Side-chain edits in a minibinder against a GAF domain-containing protein

The target was a GAF domain-containing protein with this sequence: MTTLTVDLSVLMRAQTQLNQPYSLFQTVQDICEARFGFRFLTVLKNLPGTGNVMRMHSSEPDYPTGALKPMGLTEWGKVVLDGGQSWLGNSREDVLWAFPDAELILSKGCEACACAPVVWAGRCVGVLSLNAARDSYSSEDMTDINLIAQTLAPALI

The starting binder had this sequence: MEAYLESFVERAARFSAGLSPEQRERFARYMGASFNQTLRALGYEASEATYQEFVERYREAMR

In silico complex, binder last:
């Protein structure tokens, strides 16, 4: 496994590639798969004043891009979107608490979700989310995912 | 299938209790689409009919 410093350098260079924002999203997906693994990964853009996020990237066909998700009106949204705080769920109960459509997540075999806010100028502009089986992500993983998530800011502002 | 419908309706009602009528309408559309996606992921048939069944049950629950 490459060091986090090397992977962050790769992500910074990915920002310079053509075909944005797709090149950056795919690079984040590839690095996250190699370092942490996931059943599926998404990138959300926060839409201020609307109570919605928009899915900008997804590794899972059942979670298509372009969809508006009313997460800004949830308790999870208060923590992650309003508060700019990372959130790590590692159980079925955590997933059920966080997401109104938890049953779809659970149907994919996912009982863990690592949600890293992308914070720009003091505001959460989006969220990187990794979904996997129960107990797949540690607090140490969350620290690294949070740093990786920040590389997404140019695509979400 | 009825168990998933009941779960989706109950959760939608809980998550949307504090929302305005406009926000609830948007929320209902999202959850109905999500219900159909869940049915398909689990191997059930999903259609406009299953979507509308969710919406009707949700509206009843929010009364």
């Amino acid at each position: 496994m490459t060091t986090l410093t090397v992977d962050l350098s790769v992500l910074m260079r990915a920002q310079t590639q053509l075909n944005q924002p797709y090149s950056l999203f795919q690079t984040v997906q590839d690095i996250c798969e190699a370092r942490f693994g996931f059943r599926f990964l998404t990138v959300l853009k926060n839409l201020p004043g609307t109570g919605n996020v928009m899915r900008m990237h997804s590794s899972e066909p059942d979670y298509p891009t372009g969809a508006l998700k009313p997460m800004g009106l949830t308790e999870w949204g208060k923590v992650v979107l309003d508060g700019g705080q990372s959130w790590l769920g590692n159980s079925r109960e955590d997933v059920l608490w966080a997401f109104p459509d938890a049953e779809l997540i659970l149907s994919k075999g996912c009982e863990a979700c690592a949600c890293a806010p992308v914070v720009w100028a003091g505001r959460c502009v989006g969220v990187l989310s990794l979904n996997a089986a129960r107990d797949s992500y540690s607090s140490e993983d969350m620290t690294d995912i949070n740093l990786i998530a920040q590389t997404l800011a140019p695509a979400l502002i | 299938m009825e168990a998933y419908l009941e779960s989706f309706v109950e959760r939608a009602a809980r998550f949307s209790a504090g929302l305005s009528p406009e926000q609830r309408e948007r929320f209902a559309r999202y959850m109905g689409a999500s219900f159909n996606q869940t049915l398909r992921a689990l191997g059930y048939e999903a259609s406009e009919a299953t979507y509308q069944e969710f919406v009707e049950r949700y509206r009843e629950a929010m009364r």

All structures and effects on binding were computed rather than measured, and they may be mistaken.

The first mutant changed Met31 to Leu in the binder's second helix, where the methionine lay against the target's Pro100 and Asp101. In silico, its affinity was on par with the starting design, which remained the running best. Leucine touched the same two residues, suggesting that either nonpolar side chain could cover this spot. The binder's Arg11 also gained a salt bridge to target Glu103, and its Thr38 a hydrogen bond to the backbone of target Leu104, with no evident benefit.

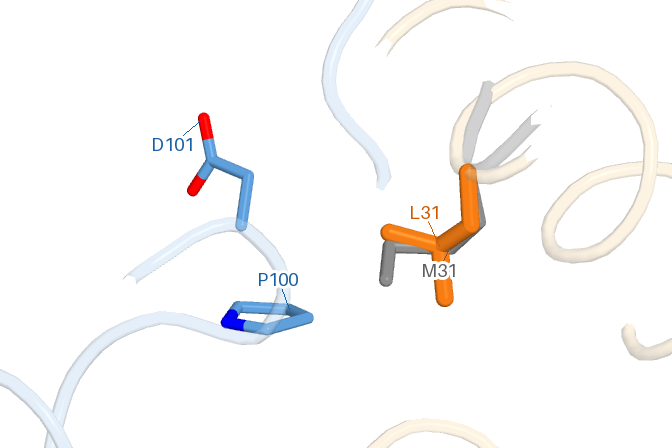
Met31 to Leu beside target Pro100 and Asp101, with the old side chain in gray, the new one in orange and the target's residues in blue. These views use one predicted model apiece and draw its polar contacts as dashes; the text counts only contacts that most of the models share.

The next mutant changed Phe15 to Trp in the binder's first helix. The phenyl ring had nestled among the target's Thr74, Ala98, Phe99 and Pro100. By the prediction, this edit probably impaired binding. The mutant could not be placed reliably on the target, so its contacts were unknown, but the larger indole ring may have exceeded the available space.

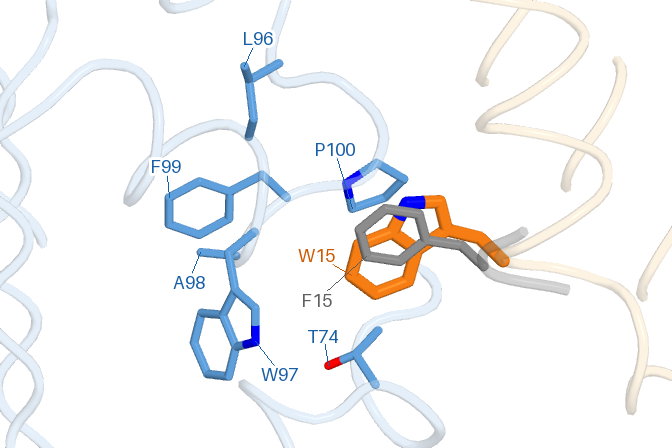
Phe15 to Trp, with target residues including Thr74, Ala98, Phe99 and Pro100.

Another mutant changed Phe15 to Tyr, replacing the same ring against the same four target residues. The prediction classified it as affinity-reducing. No dependable bound arrangement emerged. Tyrosine adds only a hydroxyl group, but in a largely nonpolar site that group might have lacked both room and a hydrogen-bonding partner.

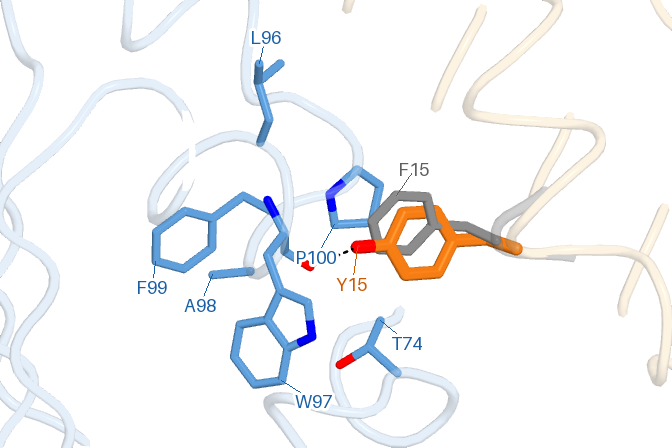
Phe15 to Tyr, shown with target Thr74 and the stretch from Leu96 to Pro100.

A double mutant combined Phe15 to Glu with Thr38 to Leu. Phe15 had occupied the site beside target Phe99 and Pro100, while Thr38, in the binder's second helix, had rested on target Glu103 and Leu104. Introducing the pair lowered the binder's predicted affinity, and its position on the target became uncertain. Burying a carboxylate in place of a phenyl ring would be costly, although the effect of that edit could not be separated from that of the leucine.

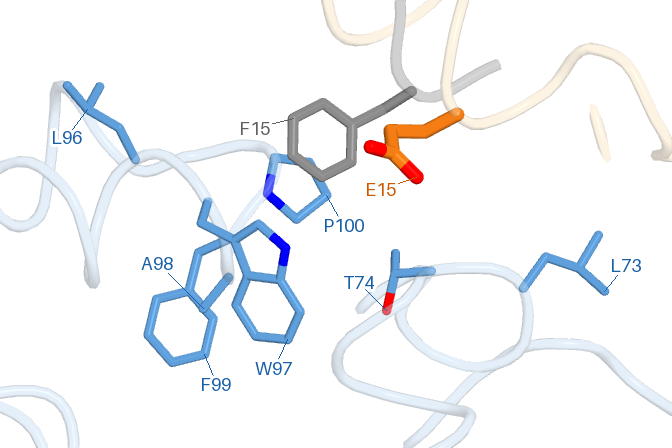
The Phe15 to Glu edit, with target Leu73, Thr74 and Leu96 through Pro100.

The next edit was Ser7 to Lys in the first helix, where the serine had formed a hydrogen bond with target Glu103. The computed binding outlook was likely neutral. Lysine lay against Glu103 but also came near the positive charge of target Arg92, so repulsion may have offset any gain. Elsewhere, the binder's Gln37 lost its hydrogen bond to the backbone of target Asp62, and its Thr38 lost contact with Glu103.

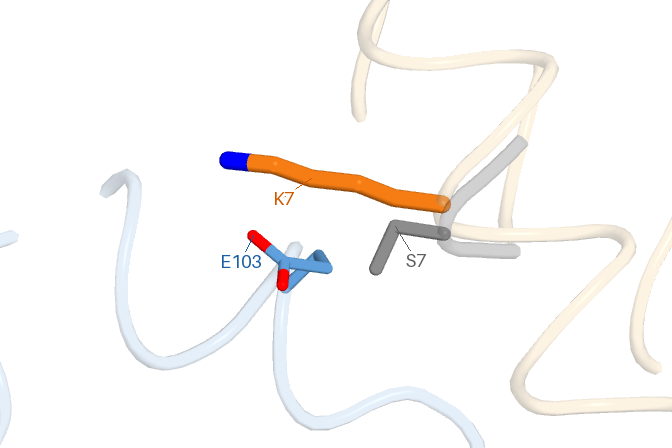
Ser7 to Lys beside target Glu103.

In the second helix, a mutant changed Ala41 to Gly. The alanine had only grazed the target's Asp62, Leu104, Ser107 and Lys108. Carrying glycine, the binder was predicted to be no different from the running best, which was still the starting design. Position 41 no longer kept any consistent contact, and binder Thr38 parted from target Glu103. The alanine's methyl group had apparently contributed little.

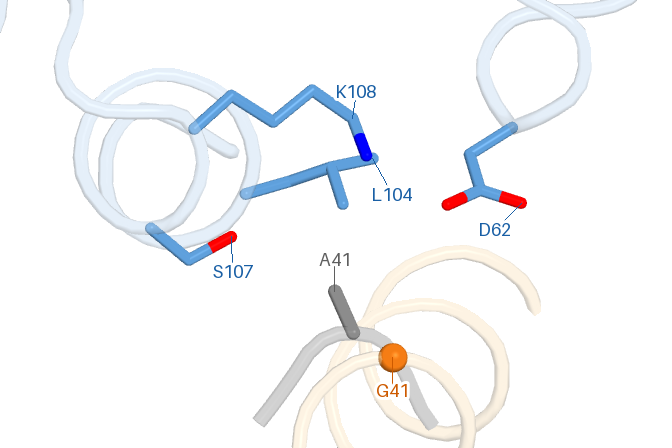
Ala41 to Gly, with target Asp62, Leu104, Ser107 and Lys108.

The following mutant changed Met31 to Gln, at the position covering target Pro100 and Asp101. In silico, its affinity declined relative to the running best, and the complex could not be modelled with confidence. Glutamine is about as long as methionine but ends in a polar amide. Since leucine had been tolerated, nonpolar character seemed to matter more here than exact shape.

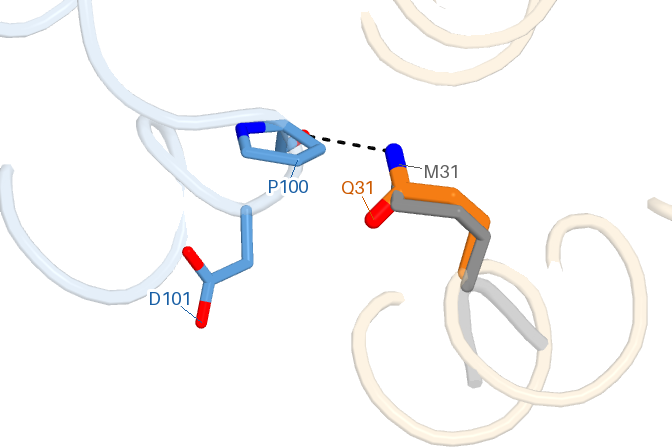
Met31 to Gln beside target Pro100 and Asp101.

Next came Gln37 to Ala in the second helix. The glutamine had donated a hydrogen bond to the backbone of target Asp62 and leaned on target Leu104. By the prediction, this edit probably improved binding, and the mutant became the running best. Alanine gave up the hydrogen bond but sat against both residues. An exposed hydrogen bond competes with water and may have been worth little, whereas alanine favors a helix and has no flexible side chain to immobilize on binding.

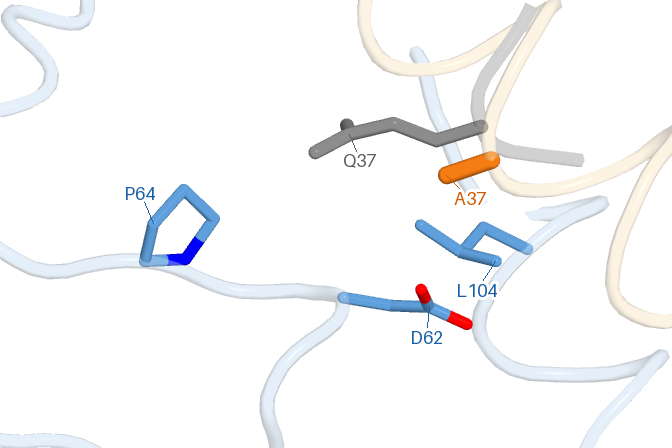
Gln37 to Ala, with target Asp62, Pro64 and Leu104.

With Ala37 retained, a mutant paired Arg26 to Lys with Tyr30 to Glu, both in the second helix. Arg26 had brushed the target's Asn52 and Leu68. Tyr30 had formed hydrogen bonds with the target's Arg55 and Asp101 and lain against its Lys69 and Asp101. The pair was classified as affinity-reducing in the prediction. Lys26 made no lasting contact, and Glu30 touched only target Ala67. Losing the tyrosine's ring and hydrogen bonds was a plausible cause, though neither edit was tested alone.

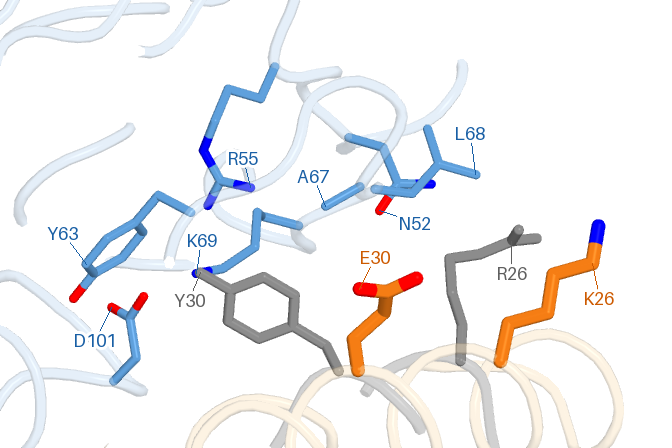
Tyr30 to Glu and Arg26 to Lys, with target residues including Asn52, Arg55, Ala67, Leu68, Lys69 and Asp101.

The next mutant changed Phe15 to Leu, in the site formed by target Thr74, Ala98, Phe99 and Pro100. Introducing leucine sharply lowered the predicted affinity and left no trustworthy model of the complex. Nonpolar character alone appeared insufficient here, perhaps because a smaller, branched side chain could not reproduce the broad, flat face of the ring.

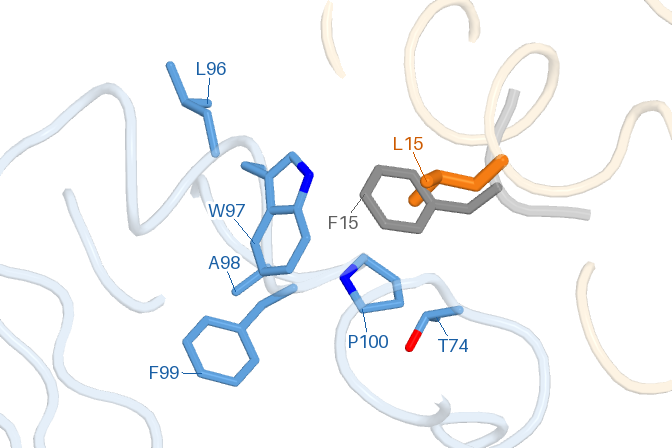
Phe15 to Leu, with target Thr74 and Leu96 through Pro100.

Another mutant changed Phe8 to Met in the first helix, where the ring had rested against target Glu103. The computed binding outlook was strongly positive, and Met8 joined Ala37 in the running best. Methionine still touched Glu103, and the binder's Arg11 now lay against that glutamate and formed a salt bridge with it. Binder Ser7 lost its hydrogen bond to Glu103, and binder Leu19 its contact with target Leu73. The slimmer, flexible side chain may have allowed a better fit around the glutamate. The salt bridge alone was an unlikely explanation, since it had also appeared with Met31 to Leu.

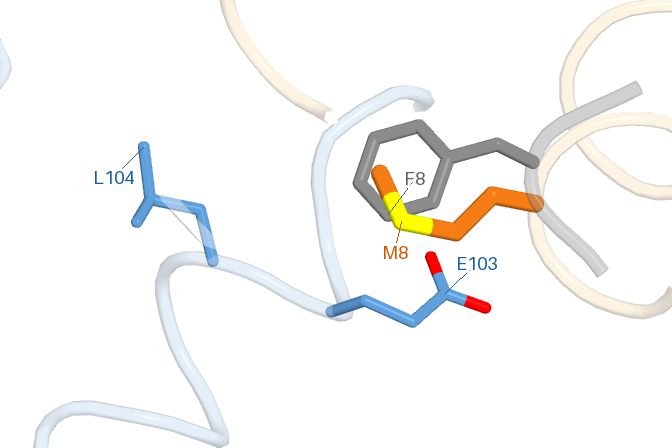
Phe8 to Met beside target Glu103 and Leu104.

On this background, a mutant changed Phe15 to Val. The ring had still been seated against target Thr74, Ala98, Phe99 and Pro100. Carrying valine, the design was predicted to be a far weaker binder than the running best. Valine kept no regular contact with the target, probably because it was too short to reach. Contacts shifted elsewhere too: binder Leu19 and Tyr30 picked up target Leu73 and Pro70, respectively, while the losses included the hydrogen bond from Tyr30 to target Arg55.

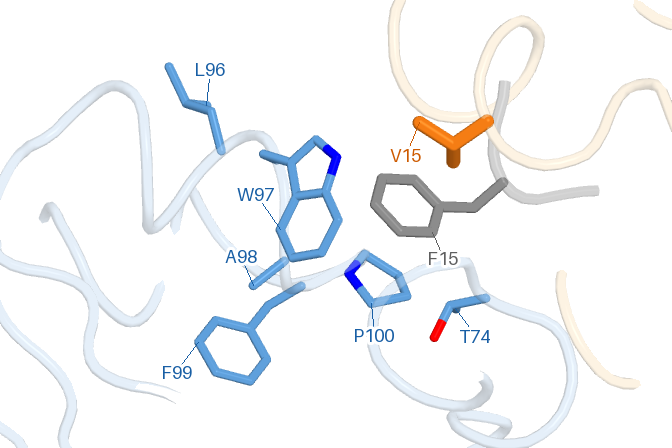
Phe15 to Val, with target residues including Thr74, Ala98, Phe99 and Pro100.

The next edit was Phe27 to Tyr in the second helix, where the ring lay on the target's Pro70 and Pro100. In silico, this mutant's affinity declined relative to the running best. Tyrosine touched both prolines, and binder Leu19 regained target Leu73, so the contacts did not explain the decline. One possibility was the cost of removing water from a hydroxyl group that found no new partner.

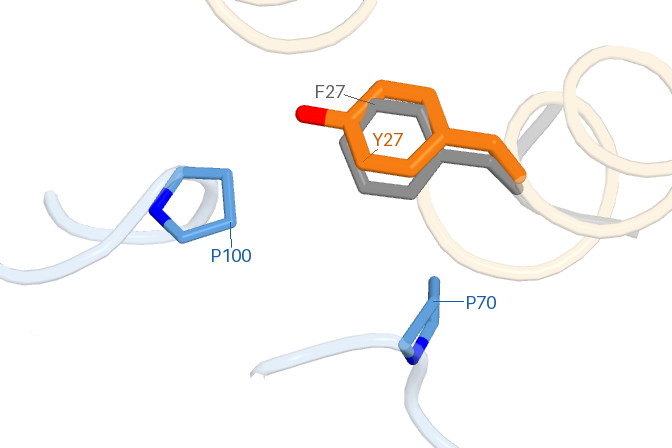
Phe27 to Tyr, with target Pro70 and Pro100.

A further mutant changed Phe27 to Leu, against the same pair of target prolines. By the prediction, this edit probably impaired binding. Leucine reached both prolines, while binder Ser7 recovered its hydrogen bond to target Glu103 and binder Leu19 its contact with target Leu73. Again the contacts offered no clear cause. Proline rings stack well on aromatic faces, and the two mutants together suggested that this site favored a flat ring without a polar tip.

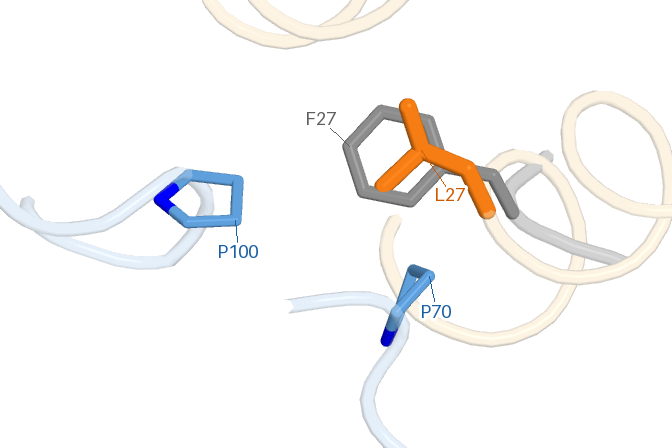
Phe27 to Leu, with target Pro70 and Pro100.

The next mutant combined Ser7 to Arg with Ala41 to Val, one edit in each helix. In the running best, Ser7 made only glancing contact with target Glu103, as did Ala41 with target Ser107. The prediction classified the pair as affinity-enhancing, and both edits were carried forward. Arg7 lay against Glu103 and formed a salt bridge with it, displacing binder Arg11 from that role, while Val41 settled onto Ser107. Two marginal contacts had become firmer, which may account for the gain, but the share of each edit was unknown.

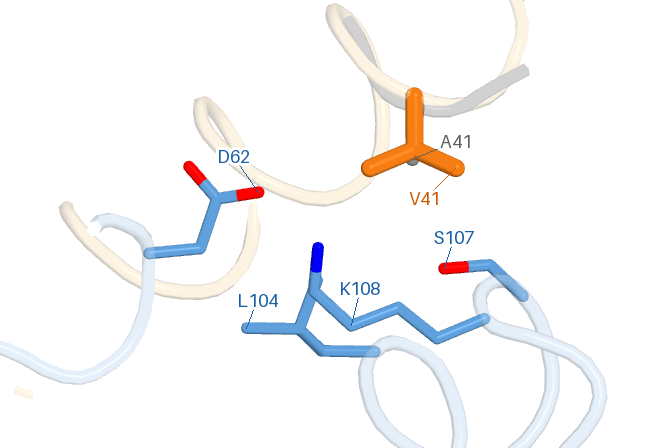
The Ala41 to Val edit, with target Asp62, Leu104, Ser107 and Lys108.

Another mutant paired Arg11 to His in the first helix with Leu42 to Gln in the second. Arg11 had formed hydrogen bonds to the backbone of target Leu96 and Phe99 and lain along target Leu96, Pro100 and Ala102. Leu42 had rested on target Ser107. Introducing the two edits greatly lowered the predicted affinity. His11 now bonded to the backbone of target Gly66 and touched target Leu68, while Gln42 just skimmed target Leu73. Such different partners indicated that the binder had moved on the target. Histidine probably lacked the reach to replace arginine's backbone bonds, although the loss of the leucine could also have contributed.

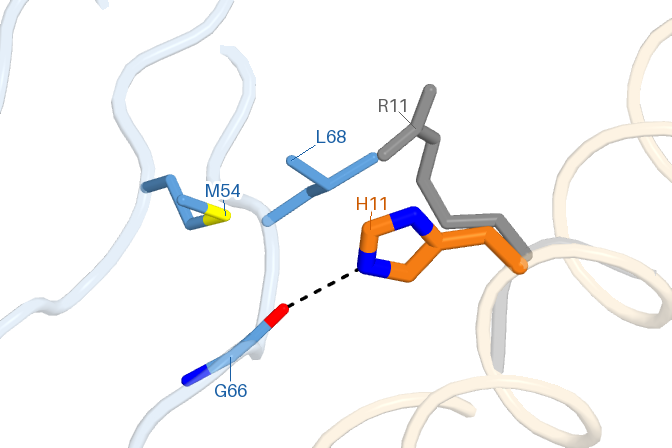
The Arg11 to His edit, with the old binder laid onto the new pose beside target Met54, Gly66 and Leu68.

The following mutant changed Val41 to Tyr, where the valine had sat against target Ser107. The computed binding outlook was strongly negative. Tyrosine touched target Ser107 and Lys108, and binder Tyr30 gained contact with target Pro70. However, the hydrogen bonds from binder Arg11 to the target's Phe99 backbone and from Tyr30 to target Arg55 disappeared, as did the contact between binder Arg26 and target Leu68. At a position that had accepted glycine, alanine and valine, the bulky ring may have tilted the binder away from more valuable interactions.

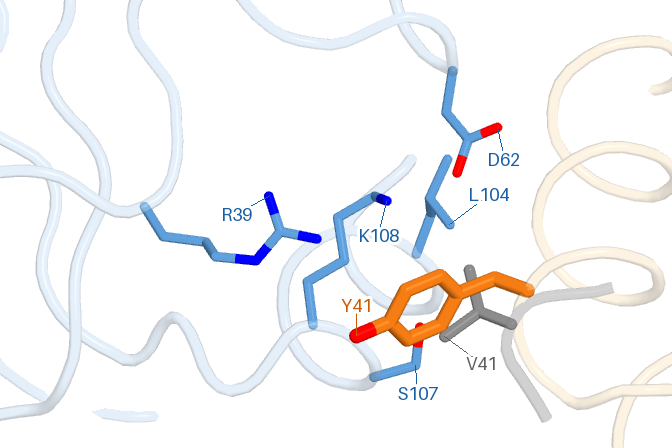
Val41 to Tyr, with target Arg39, Asp62, Leu104, Ser107 and Lys108.

A mutant then combined Arg11 to Ala with Ser34 to Arg. Arg11 had held the backbone of target Leu96 and Phe99, while Ser34, in the second helix, had only lightly met target Asp101 and Leu104. Carrying both edits, the design was predicted to be a much weaker binder than the running best, and its placement on the target was unresolved. Alanine's side chain cannot form hydrogen bonds, and an arginine at position 34 may have crowded the interface. Either change, or both, could have been responsible.

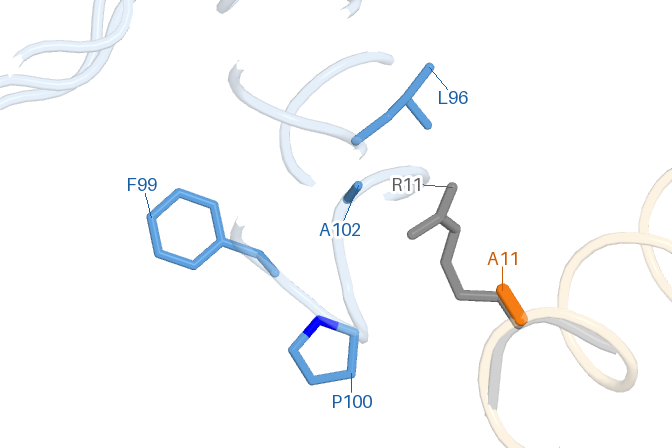
The Arg11 to Ala edit, with the mutant laid onto the earlier design's pose beside target Leu96, Phe99, Pro100 and Ala102.

The best design overall carried Ser7 to Arg, Phe8 to Met, Gln37 to Ala and Ala41 to Val. It was predicted to bind far better than the starting design, and its interface was modelled with confidence. Its sequence was: MEAYLERMVERAARFSAGLSPEQRERFARYMGASFNATLRVLGYEASEATYQEFVERYREAMR

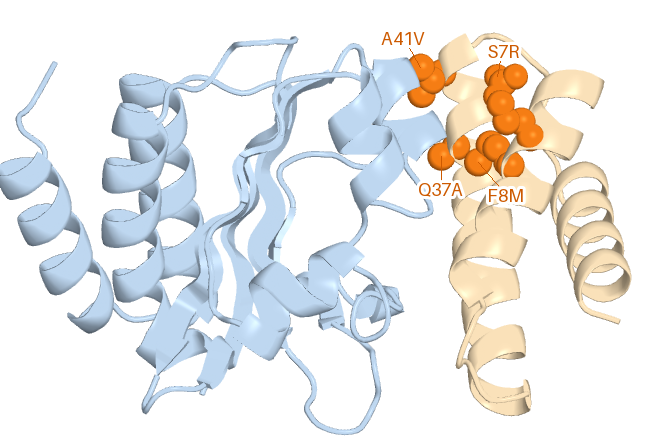
The whole final complex, with the target in pale blue, the binder in pale orange and the side chains that differ from the start as orange spheres.

Taken together, the predictions favored a binder that surrounded the target's loop at Phe99, Pro100 and Asp101 with closely fitting side chains. Binder position 15 called for phenylalanine, as larger, smaller and more polar replacements all fared worse. Position 27 also favored phenylalanine over tyrosine or leucine, whereas position 31 accepted methionine or leucine but not glutamine. Around this nonpolar core, the predictions favored keeping binder Arg11 on the backbone of target Leu96 and Phe99, and binder Tyr30 bonded to target Arg55 and Asp101, although both were changed only in double mutants.

Along the target's helix from Glu103 to Lys108, the predictions favored a flexible methionine at binder position 8 and a small alanine at position 37, with arginine at 7 and valine at 41 supported as a pair. They argued against polar groups in the nonpolar core, against shrinking either of its phenyl rings, and against a bulky ring at position 41, where added local contact came with the loss of hydrogen bonds elsewhere.